The target is a DUF721 domain-containing protein from Bacteroidota.

Target sequence: MQKKNSQPISKAMSDFFSANSELKMKLAEYRAVNGWNEVLGEGVSKYTRNVYFRRNILYVQLSSAVLRAELLMNKKGLIDKINEYAESPVVKDIVLR

Starting antibody Fv, numbered sequentially along each chain: VH: QVQLQESGPGLVKPSETLSLTCTVSGFSASNYVVHWVRQAPGKGLEWLGVILNPDETHYNTPFTSRLTISVDTSKNQFSLKLSSVTAADTAVYYCARGELGVLVHWGQGTLVTVSS VL: EIVLTQSPDFQSVTPKEKVTITCRASQSIDTILHWYQQKPDQSPKLLIKHASTLESGIPSRFSGSGSGTDFTLTINSLEAEDAATYYCQQTESDPYTFGQGTKLEIK

In silico complex, binder last:
């Protein structure tokens, strides 16, 4: 019984690709948030109070003004590392508070 | 290779201003923060402060009225000025580069003596 | 301001012995405490960062532990070259502060 109902299968494949596209986007956002702690290591994560993502901006709350200054001096590199971990260029900017 | 070197006068008269320079090489002053620490003879280490950018400095509480820390990125230099000095300000002065908030690379230190 | 109190102030020890130095913070600093070694007429040298992370190039006989307010630097099988003054430092909050130091002599 091969290929007896291709229209439901075709619609199911289309719905799957749409959900996968949304899932890939949400996964990339999730990875960007997790990437902060996973990529930058213990020396950064110990000072990190909160990380969230909104409209292509990664927001990070740090408990150290010194660390914030050091990270801001290399912001482009941070964006590149986080996007590499996320496997998508979802982060356009990082706001360190 | 990362290097920091303190320089300045070894002797300063009481009530005058102590002025030091930290010249750095192997990295750009625009990419790292540098802290100042001092050590009175036979005593422990005392954190003085840090410059985060030209408009933001953090000083240890006893020094907020007397201490000025600055940076000249074009010369790869950090500077420290301490006004109205007394004999209690006699110390070895260090600059140290921060790495994620931790002081990894230190200068050799320069002794400043406050005496008549 | 966070006060760090080290113990002991001074210790004379025999080579190959285990040495323990403590640092107590006046309030919780999580694990945001670092250990430095300073030999006579030299600059401080970082040994351990964030309570327990050994700095690259530091011998494995050095270790650190602790969190909150109580921290320990341990030297397993002390060597003659370990004669120095040891300082803890917190960077959890401004102003950054150091302990008063612990001087180790080799006997």
């Amino acid at each position: 019984m091969q290929k007896k109902n291709s229209q439901p299968i075709s619609k199911a494949m289309s719905d799957f690709f749409s959900a996968n596209s949304e899932l890939k986007m949400k996964l990339a956002e999730y990875r960007a948030v997790n990437g902060w702690n996973e990529v930058l290591g213990e020396g950064v994560s110990k000072y990190t109070r909160n990380v969230y993502f909104r409209r292509n901006i990664l927001y990070v709350q740090l408990s150290s003004a010194v660390l914030r200054a050091e990270l801001l001096m290399n912001k482009k590199g941070l964006i590149d590392k986080i996007n590499e971990y996320a496997e998508s260029p979802v982060v356009k900017d990082i706001v360190l508070r | 290779q990362v290097q920091l070197q303190e320089s300045g006068p070894g002797l300063v008269k009481p009530s005058e201003t102590l002025s030091l320079t930290c010249t750095v090489s192997g990295f750009s002053a625009s990419n790292y923060v540098v802290h100042w620490v001092r050590q009175a003879p036979g005593k422990g280490l005392e954190w003085l402060g840090v410059i985060l950018n030209p408009d933001e400095t953090h000083y240890n509480t006893p020094f907020t009225s007397r201490l000025t820390i600055s940076v000249d990125t074009s010369k790869n230099q950090f500077s420290l000025k301490l006004s109205s000095v007394t004999a209690a300000d006699t110390a070895v002065y260090y600059c140290a580069r921060g790495e994620l908030g931790v002081l990894v690379h230190w200068g050799q230190g320069t002794l400043v003596t406050v005496s008549s | 301001e966070i006060v760090l109190t080290q113990s002991p102030d001074f210790q004379s020890v025999t080579p190959k012995e285990k040495v323990t130095i403590t640092c107590r913070a006046s309030q919780s600093i999580d694990t945001i405490l670092h250990w430095y070694q300073q030999k006579p007429d030299q600059s401080p040298k970082l040994l351990i960062k964030h309570a327990s992370t050994l700095e690259s190039g530091i011998p494995s006989r050095f270790s650190g532990s602790g969190s909150g307010t109580d921290f320990t630097l341990t030297i397993n099988s002390l060597e003659a070259e370990d004669a120095a003054t040891y300082y803890c430092q917190q960077t959890e909050s401004d102003p950054y502060t150091f302990g008063q130091g612990t001087k180790l002599e080799i006997k």

Nothing here rests on measurement, as every structure and outcome is a computed prediction.

The first trial makes heavy-chain S30M and Y32L in the starting design, which serves as the reference until a variant surpasses it. Bearing both mutations, the binder is predicted to bind far less strongly. S30 and Y32 only graze target M73, and the variant cannot be placed reliably on the target, so the contacts do not show which mutation is responsible.

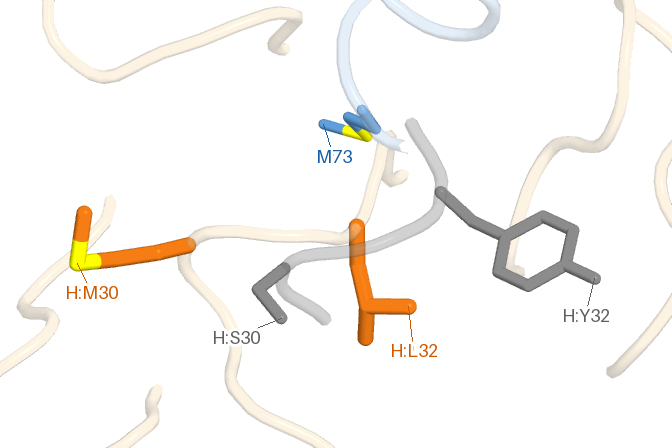
Heavy-chain S30M and Y32L beside target M73, with old side chains in gray, new ones in orange and target residues in blue. Here and below, any dashes link polar atoms that lie close in one sampled model; the discussion ignores those that don't recur across predictions.

Given heavy-chain L52W, the variant is expected to fall far short of the reference. L52, in CDR-H2, lies against A65, V66 and A69 on a target helix, whereas the tryptophan variant has no dependable binding pose. Leucine suits this patch of small hydrophobic side chains, and an indole is probably too bulky for it.

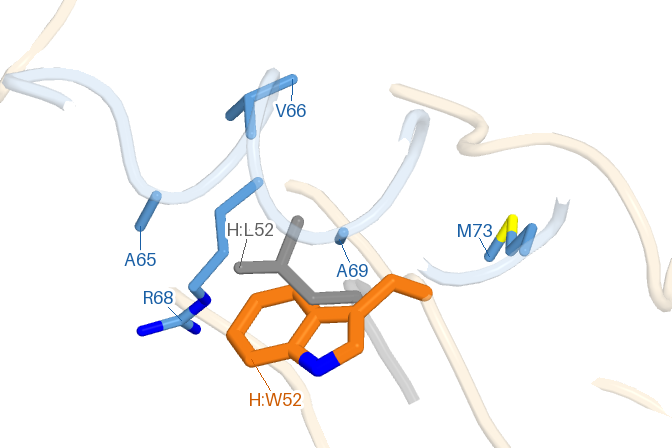
Heavy-chain L52W laid onto the reference pose, with target A65, V66, R68, A69 and M73.

For light-chain Y96M, predicted affinity declines from the reference. The tyrosine in CDR-L3 rests on target V66, and the model is unsure how the methionine variant docks. A flexible chain may cover the valine less well than a flat ring does.

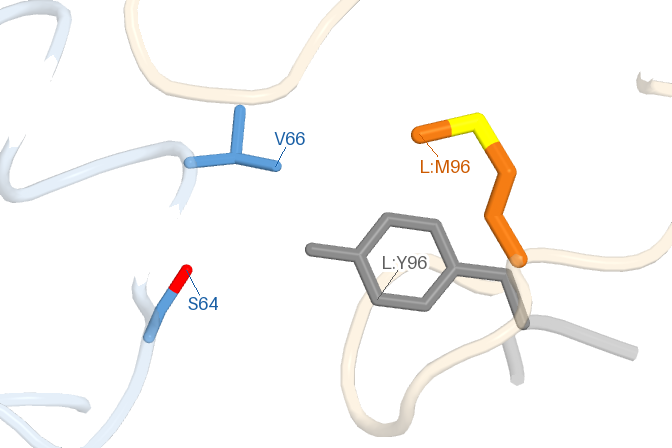
Light-chain Y96M with target S64 and V66.

Grafting heavy-chain V33F onto the reference loosens its modelled grip. V33, in CDR-H1, sits against target E70 and M73, but with phenylalanine no clear pose emerges. As at heavy-chain position 52, the likely cause is a large ring in a space that an aliphatic residue already fills.

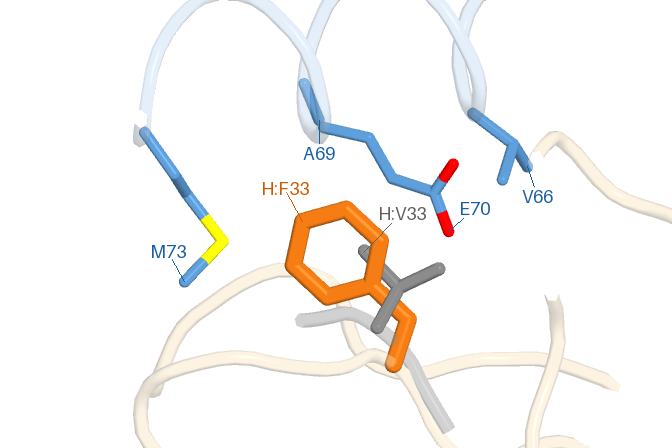
Heavy-chain V33F with target V66, A69, E70 and M73.

The next trial evaluates heavy-chain S30F, which hurts predicted binding. The serine only brushes target M73, and the variant's contacts are uncertain, leaving the cause unclear. A large hydrophobic residue here is costly even with heavy-chain Y32 intact.

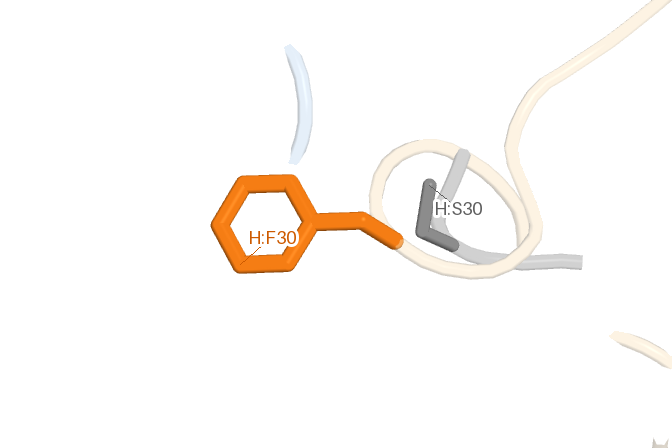
Heavy-chain S30F, with no target residue near enough to be drawn.

Bearing light-chain T31Q, the binder is predicted to bind with about the same strength. Threonine and glutamine both hydrogen-bond to target K46 from CDR-L1, so the longer side chain seems only to do the same job. The reference keeps threonine.

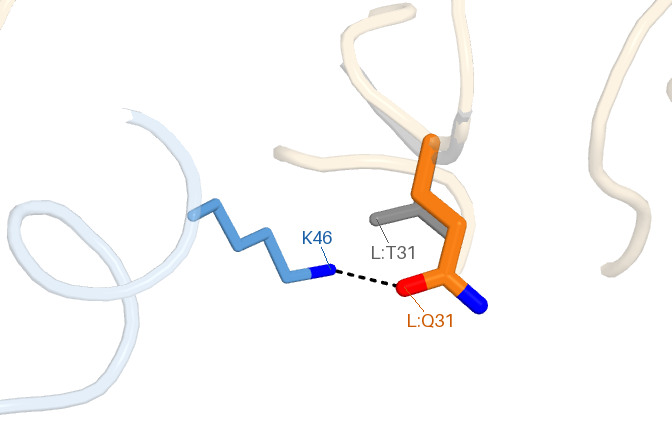
Light-chain T31Q with target K46.

Given heavy-chain H58W, the variant is expected to fall short of the reference. H58, in CDR-H2, makes only glancing contact with target A65, and the tryptophan variant cannot be positioned with confidence. A light contact evidently need not mean that there is useful space to fill.

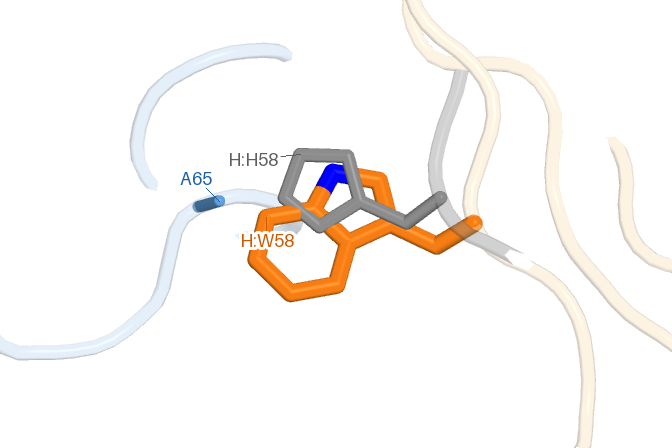
Heavy-chain H58W with target A65.

For heavy-chain H35Y, predicted affinity drops steeply. The histidine in CDR-H1 lies against target V66, while tyrosine yields no trustworthy pose. Heavy-chain L52 and light-chain Y96 meet the same valine, so a longer ring may crowd the site.

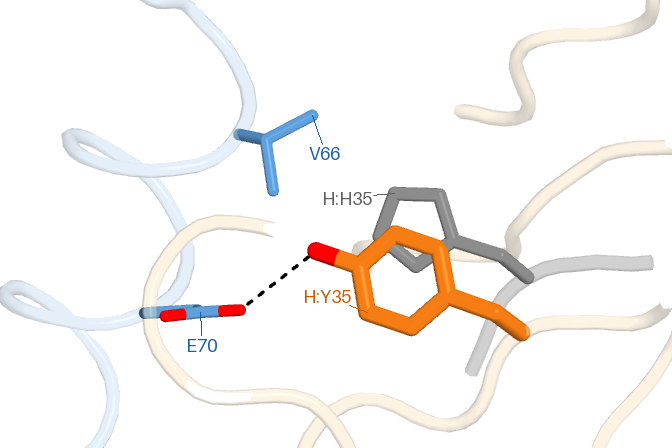
Heavy-chain H35Y with target V66 and E70.

Grafting heavy-chain N31K and light-chain I32L onto the reference, still the starting design, improves its modelled grip, and both are carried forward. Heavy-chain K31 skims target M73, as the asparagine does. Light-chain L32 keeps the isoleucine's contact with target Y47 and also reaches K46. Nearby, light-chain D30 gains packing and a salt bridge with that lysine, and light-chain T31 moves its hydrogen bond from target K46 to E42. Packing is lost between heavy-chain H35 and target V66, and between light-chain H50 and target K46. The gains cluster in CDR-L1, which hints at the leucine, but neither mutation is tested alone.

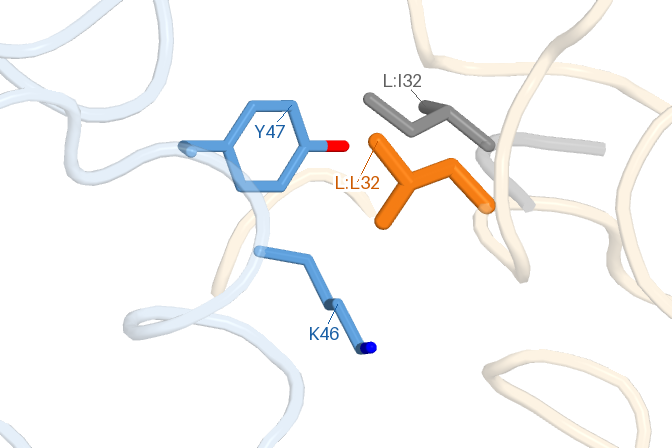
Light-chain I32L with target K46 and Y47.

Evaluated on this new reference, heavy-chain K31W hurts predicted binding. Lysine and tryptophan alike scarcely reach target M73, so the ring adds no real packing. The contacts do not explain the loss.

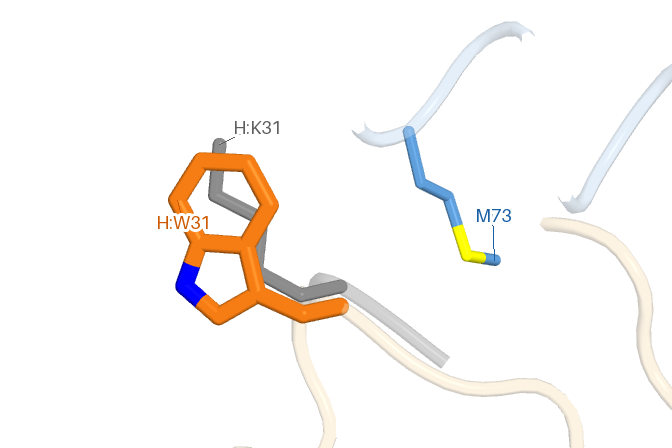
Heavy-chain K31W with target M73.

Bearing light-chain E92Y, the binder is predicted to bind less strongly. The glutamate in CDR-L3 lightly touches target Y47 and R49, and tyrosine keeps only the touch on R49. Light-chain D30 also stops packing against target K46, and light-chain T31 loses its hydrogen bond to target E42. A negative charge may suit the neighbourhood of the arginine even without a salt bridge.

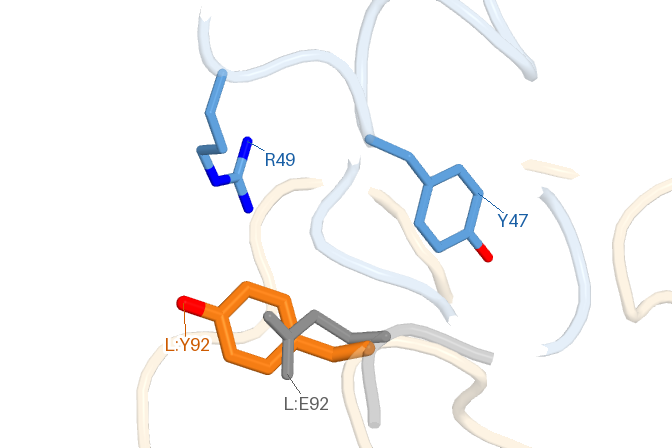
Light-chain E92Y with target Y47 and R49.

Given light-chain D30E, the variant is expected to fall far below the reference. Aspartate packs against target K46 and forms a salt bridge with it, whereas glutamate hardly meets it. The hydrogen bond from light-chain T31 to target E42 goes too. Since the charge is unchanged, the extra methylene probably puts the carboxylate out of position.

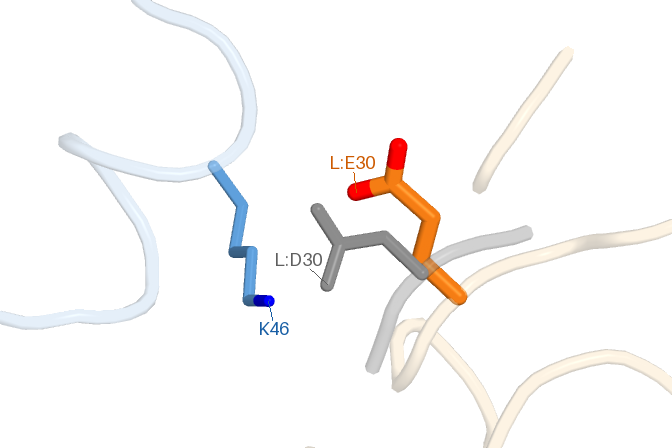
Light-chain D30E with target K46.

For light-chain D94E, predicted affinity improves greatly, and the variant becomes the reference. The aspartate in CDR-L3 has no lasting contact with the target, while glutamate just reaches target A65 and V66. The same lengthening that costs so much at light-chain position 30 may here bring the acid nearer the start of a target helix, where negative charge is often favorable. Such faint contacts do not, however, account for the size of the gain.

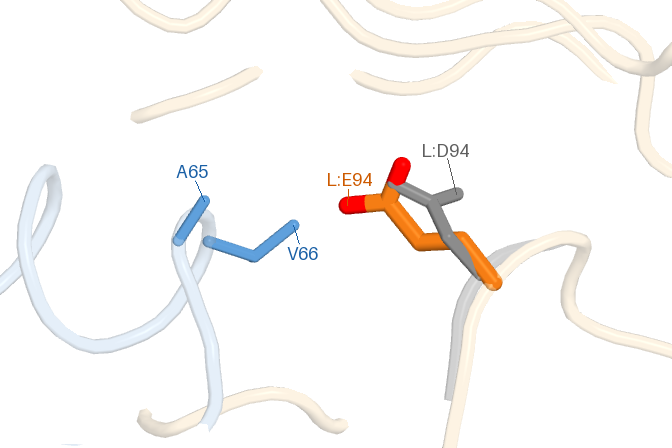
Light-chain D94E with target A65 and V66.

Grafting light-chain T53N onto the reference leaves its modelled grip essentially unchanged. Either small polar residue only skirts target E42 from CDR-L2, consistent with a peripheral position. Threonine stays.

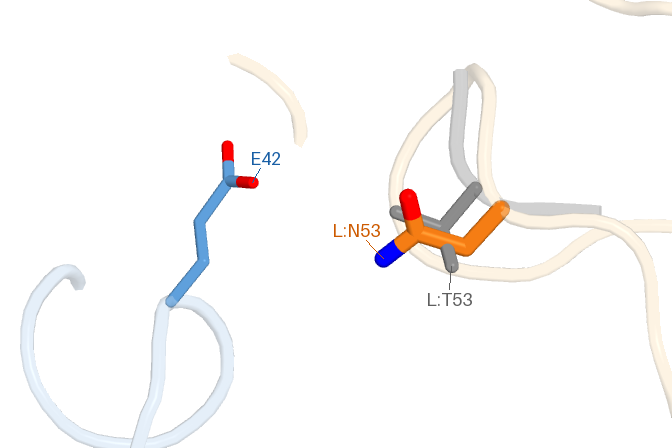
Light-chain T53N with target E42.

The next trial evaluates heavy-chain G101A, which helps predicted binding and joins the reference. This CDR-H3 residue keeps its backbone hydrogen bond to target E70. The gains appear elsewhere, with heavy-chain V33 now packing against target A69 and heavy-chain L100 against target G43. Alanine allows fewer backbone conformations than glycine, so it may steady the loop and seat the heavy chain more closely.

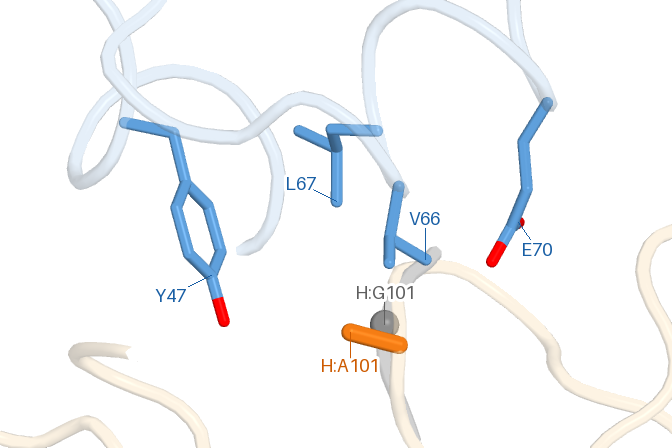
Heavy-chain G101A with target Y47, V66, L67 and E70.

Bearing heavy-chain K31N and light-chain L32F, the binder is predicted to bind less strongly. The restored asparagine grazes target M73 as lysine does, and phenylalanine keeps the leucine's contacts with target K46 and Y47. However, light-chain D30 loses both its packing and its salt bridge with target K46, and light-chain H50 comes away from target G43. A regained hydrogen bond from light-chain T31 to target K46 does not appear to compensate. The ring may disturb the arrangement around that lysine, though its effect cannot be separated from the reversion.

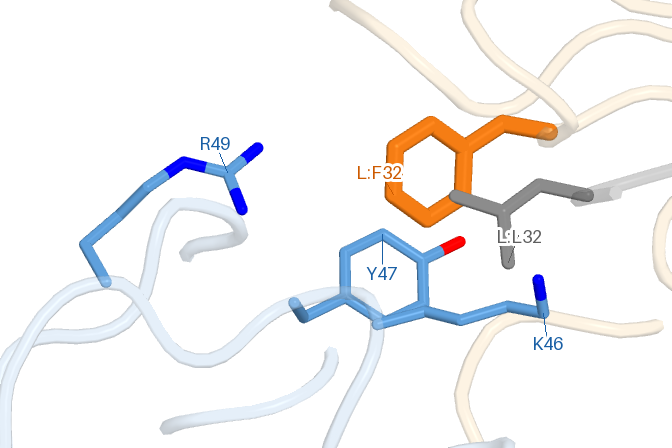
Light-chain L32F with target K46, Y47 and R49.

Given light-chain Y96R, the variant is expected to trail the reference by a wide margin. Arginine still lies against target V66 and adds a hydrogen bond to S64, while heavy-chain H35 and A101 gain packing with target V66 and Y47, respectively. In exchange, heavy-chain L100 loses its packing with target G43, as does light-chain D30 with target K46. This trade hardly explains so large a drop, and the cost of burying a charge beside a valine may matter more. Together with the methionine trial, it suggests that the site prefers the tyrosine ring.

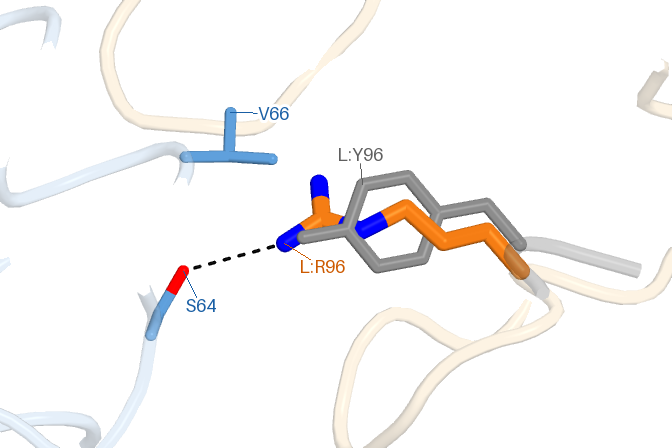
Light-chain Y96R with target S64 and V66.

For heavy-chain L100K with light-chain T31A, predicted affinity declines from the reference. Lysine keeps the leucine's packing with target G43, V44 and L67 and its backbone hydrogen bond to E70, and adds a hydrogen bond to the backbone of target L40. Light-chain A31 packs against target K46, which the threonine only brushes, while light-chain D30 loses its own packing there. A charge in the leucine's hydrophobic site may cost more than the new bond returns, but either mutation could be responsible.

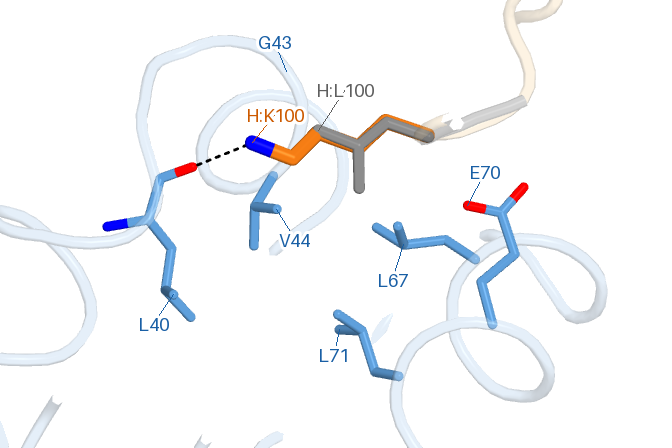
Heavy-chain L100K with target L40, G43, V44, L67, E70 and L71.

The best design overall carries heavy-chain N31K and G101A with light-chain I32L and D94E. Its interface is modelled with confidence, and it is predicted to bind far better than the starting design.

Final sequence: VH: QVQLQESGPGLVKPSETLSLTCTVSGFSASKYVVHWVRQAPGKGLEWLGVILNPDETHYNTPFTSRLTISVDTSKNQFSLKLSSVTAADTAVYYCARGELAVLVHWGQGTLVTVSS VL: EIVLTQSPDFQSVTPKEKVTITCRASQSIDTLLHWYQQKPDQSPKLLIKHASTLESGIPSRFSGSGSGTDFTLTINSLEAEDAATYYCQQTESEPYTFGQGTKLEIK

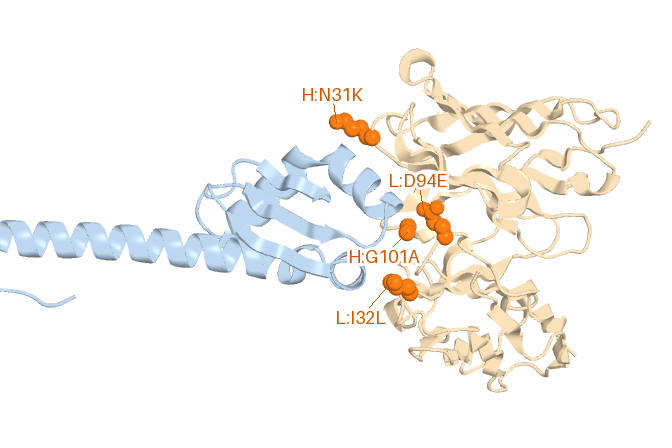
The final complex, with the target in pale blue, the binder in pale orange and side chains that differ from the start as orange spheres.

The predictions favor a core of moderately sized hydrophobic side chains against the target's helices. Heavy-chain V33 covers target A69, E70 and M73, heavy-chain L52 covers target A65, V66 and A69, and heavy-chain L100 covers target G43, V44 and L67. Light-chain Y96 adds a ring against target V66. The backbone at heavy-chain positions 100 and 101 holds target E70, with alanine preferred to glycine at 101.

Around target K46 and Y47, the favored arrangement has a salt bridge from the short acid of light-chain D30 to the lysine, light-chain L32 against both residues, and hydrogen bonds from light-chain T91 to the tyrosine. Light-chain H50 rests on target G43 nearby. At the rim, glutamate is preferred at light-chain positions 92 and 94, while light-chain positions 31 and 53 tolerate the polar swaps tried.

The predictions argue against large aromatics at heavy-chain positions 30, 31, 33, 35, 52 and 58, against positive charge at light-chain position 96 and possibly heavy-chain position 100, and against changes that draw light-chain D30 away from target K46.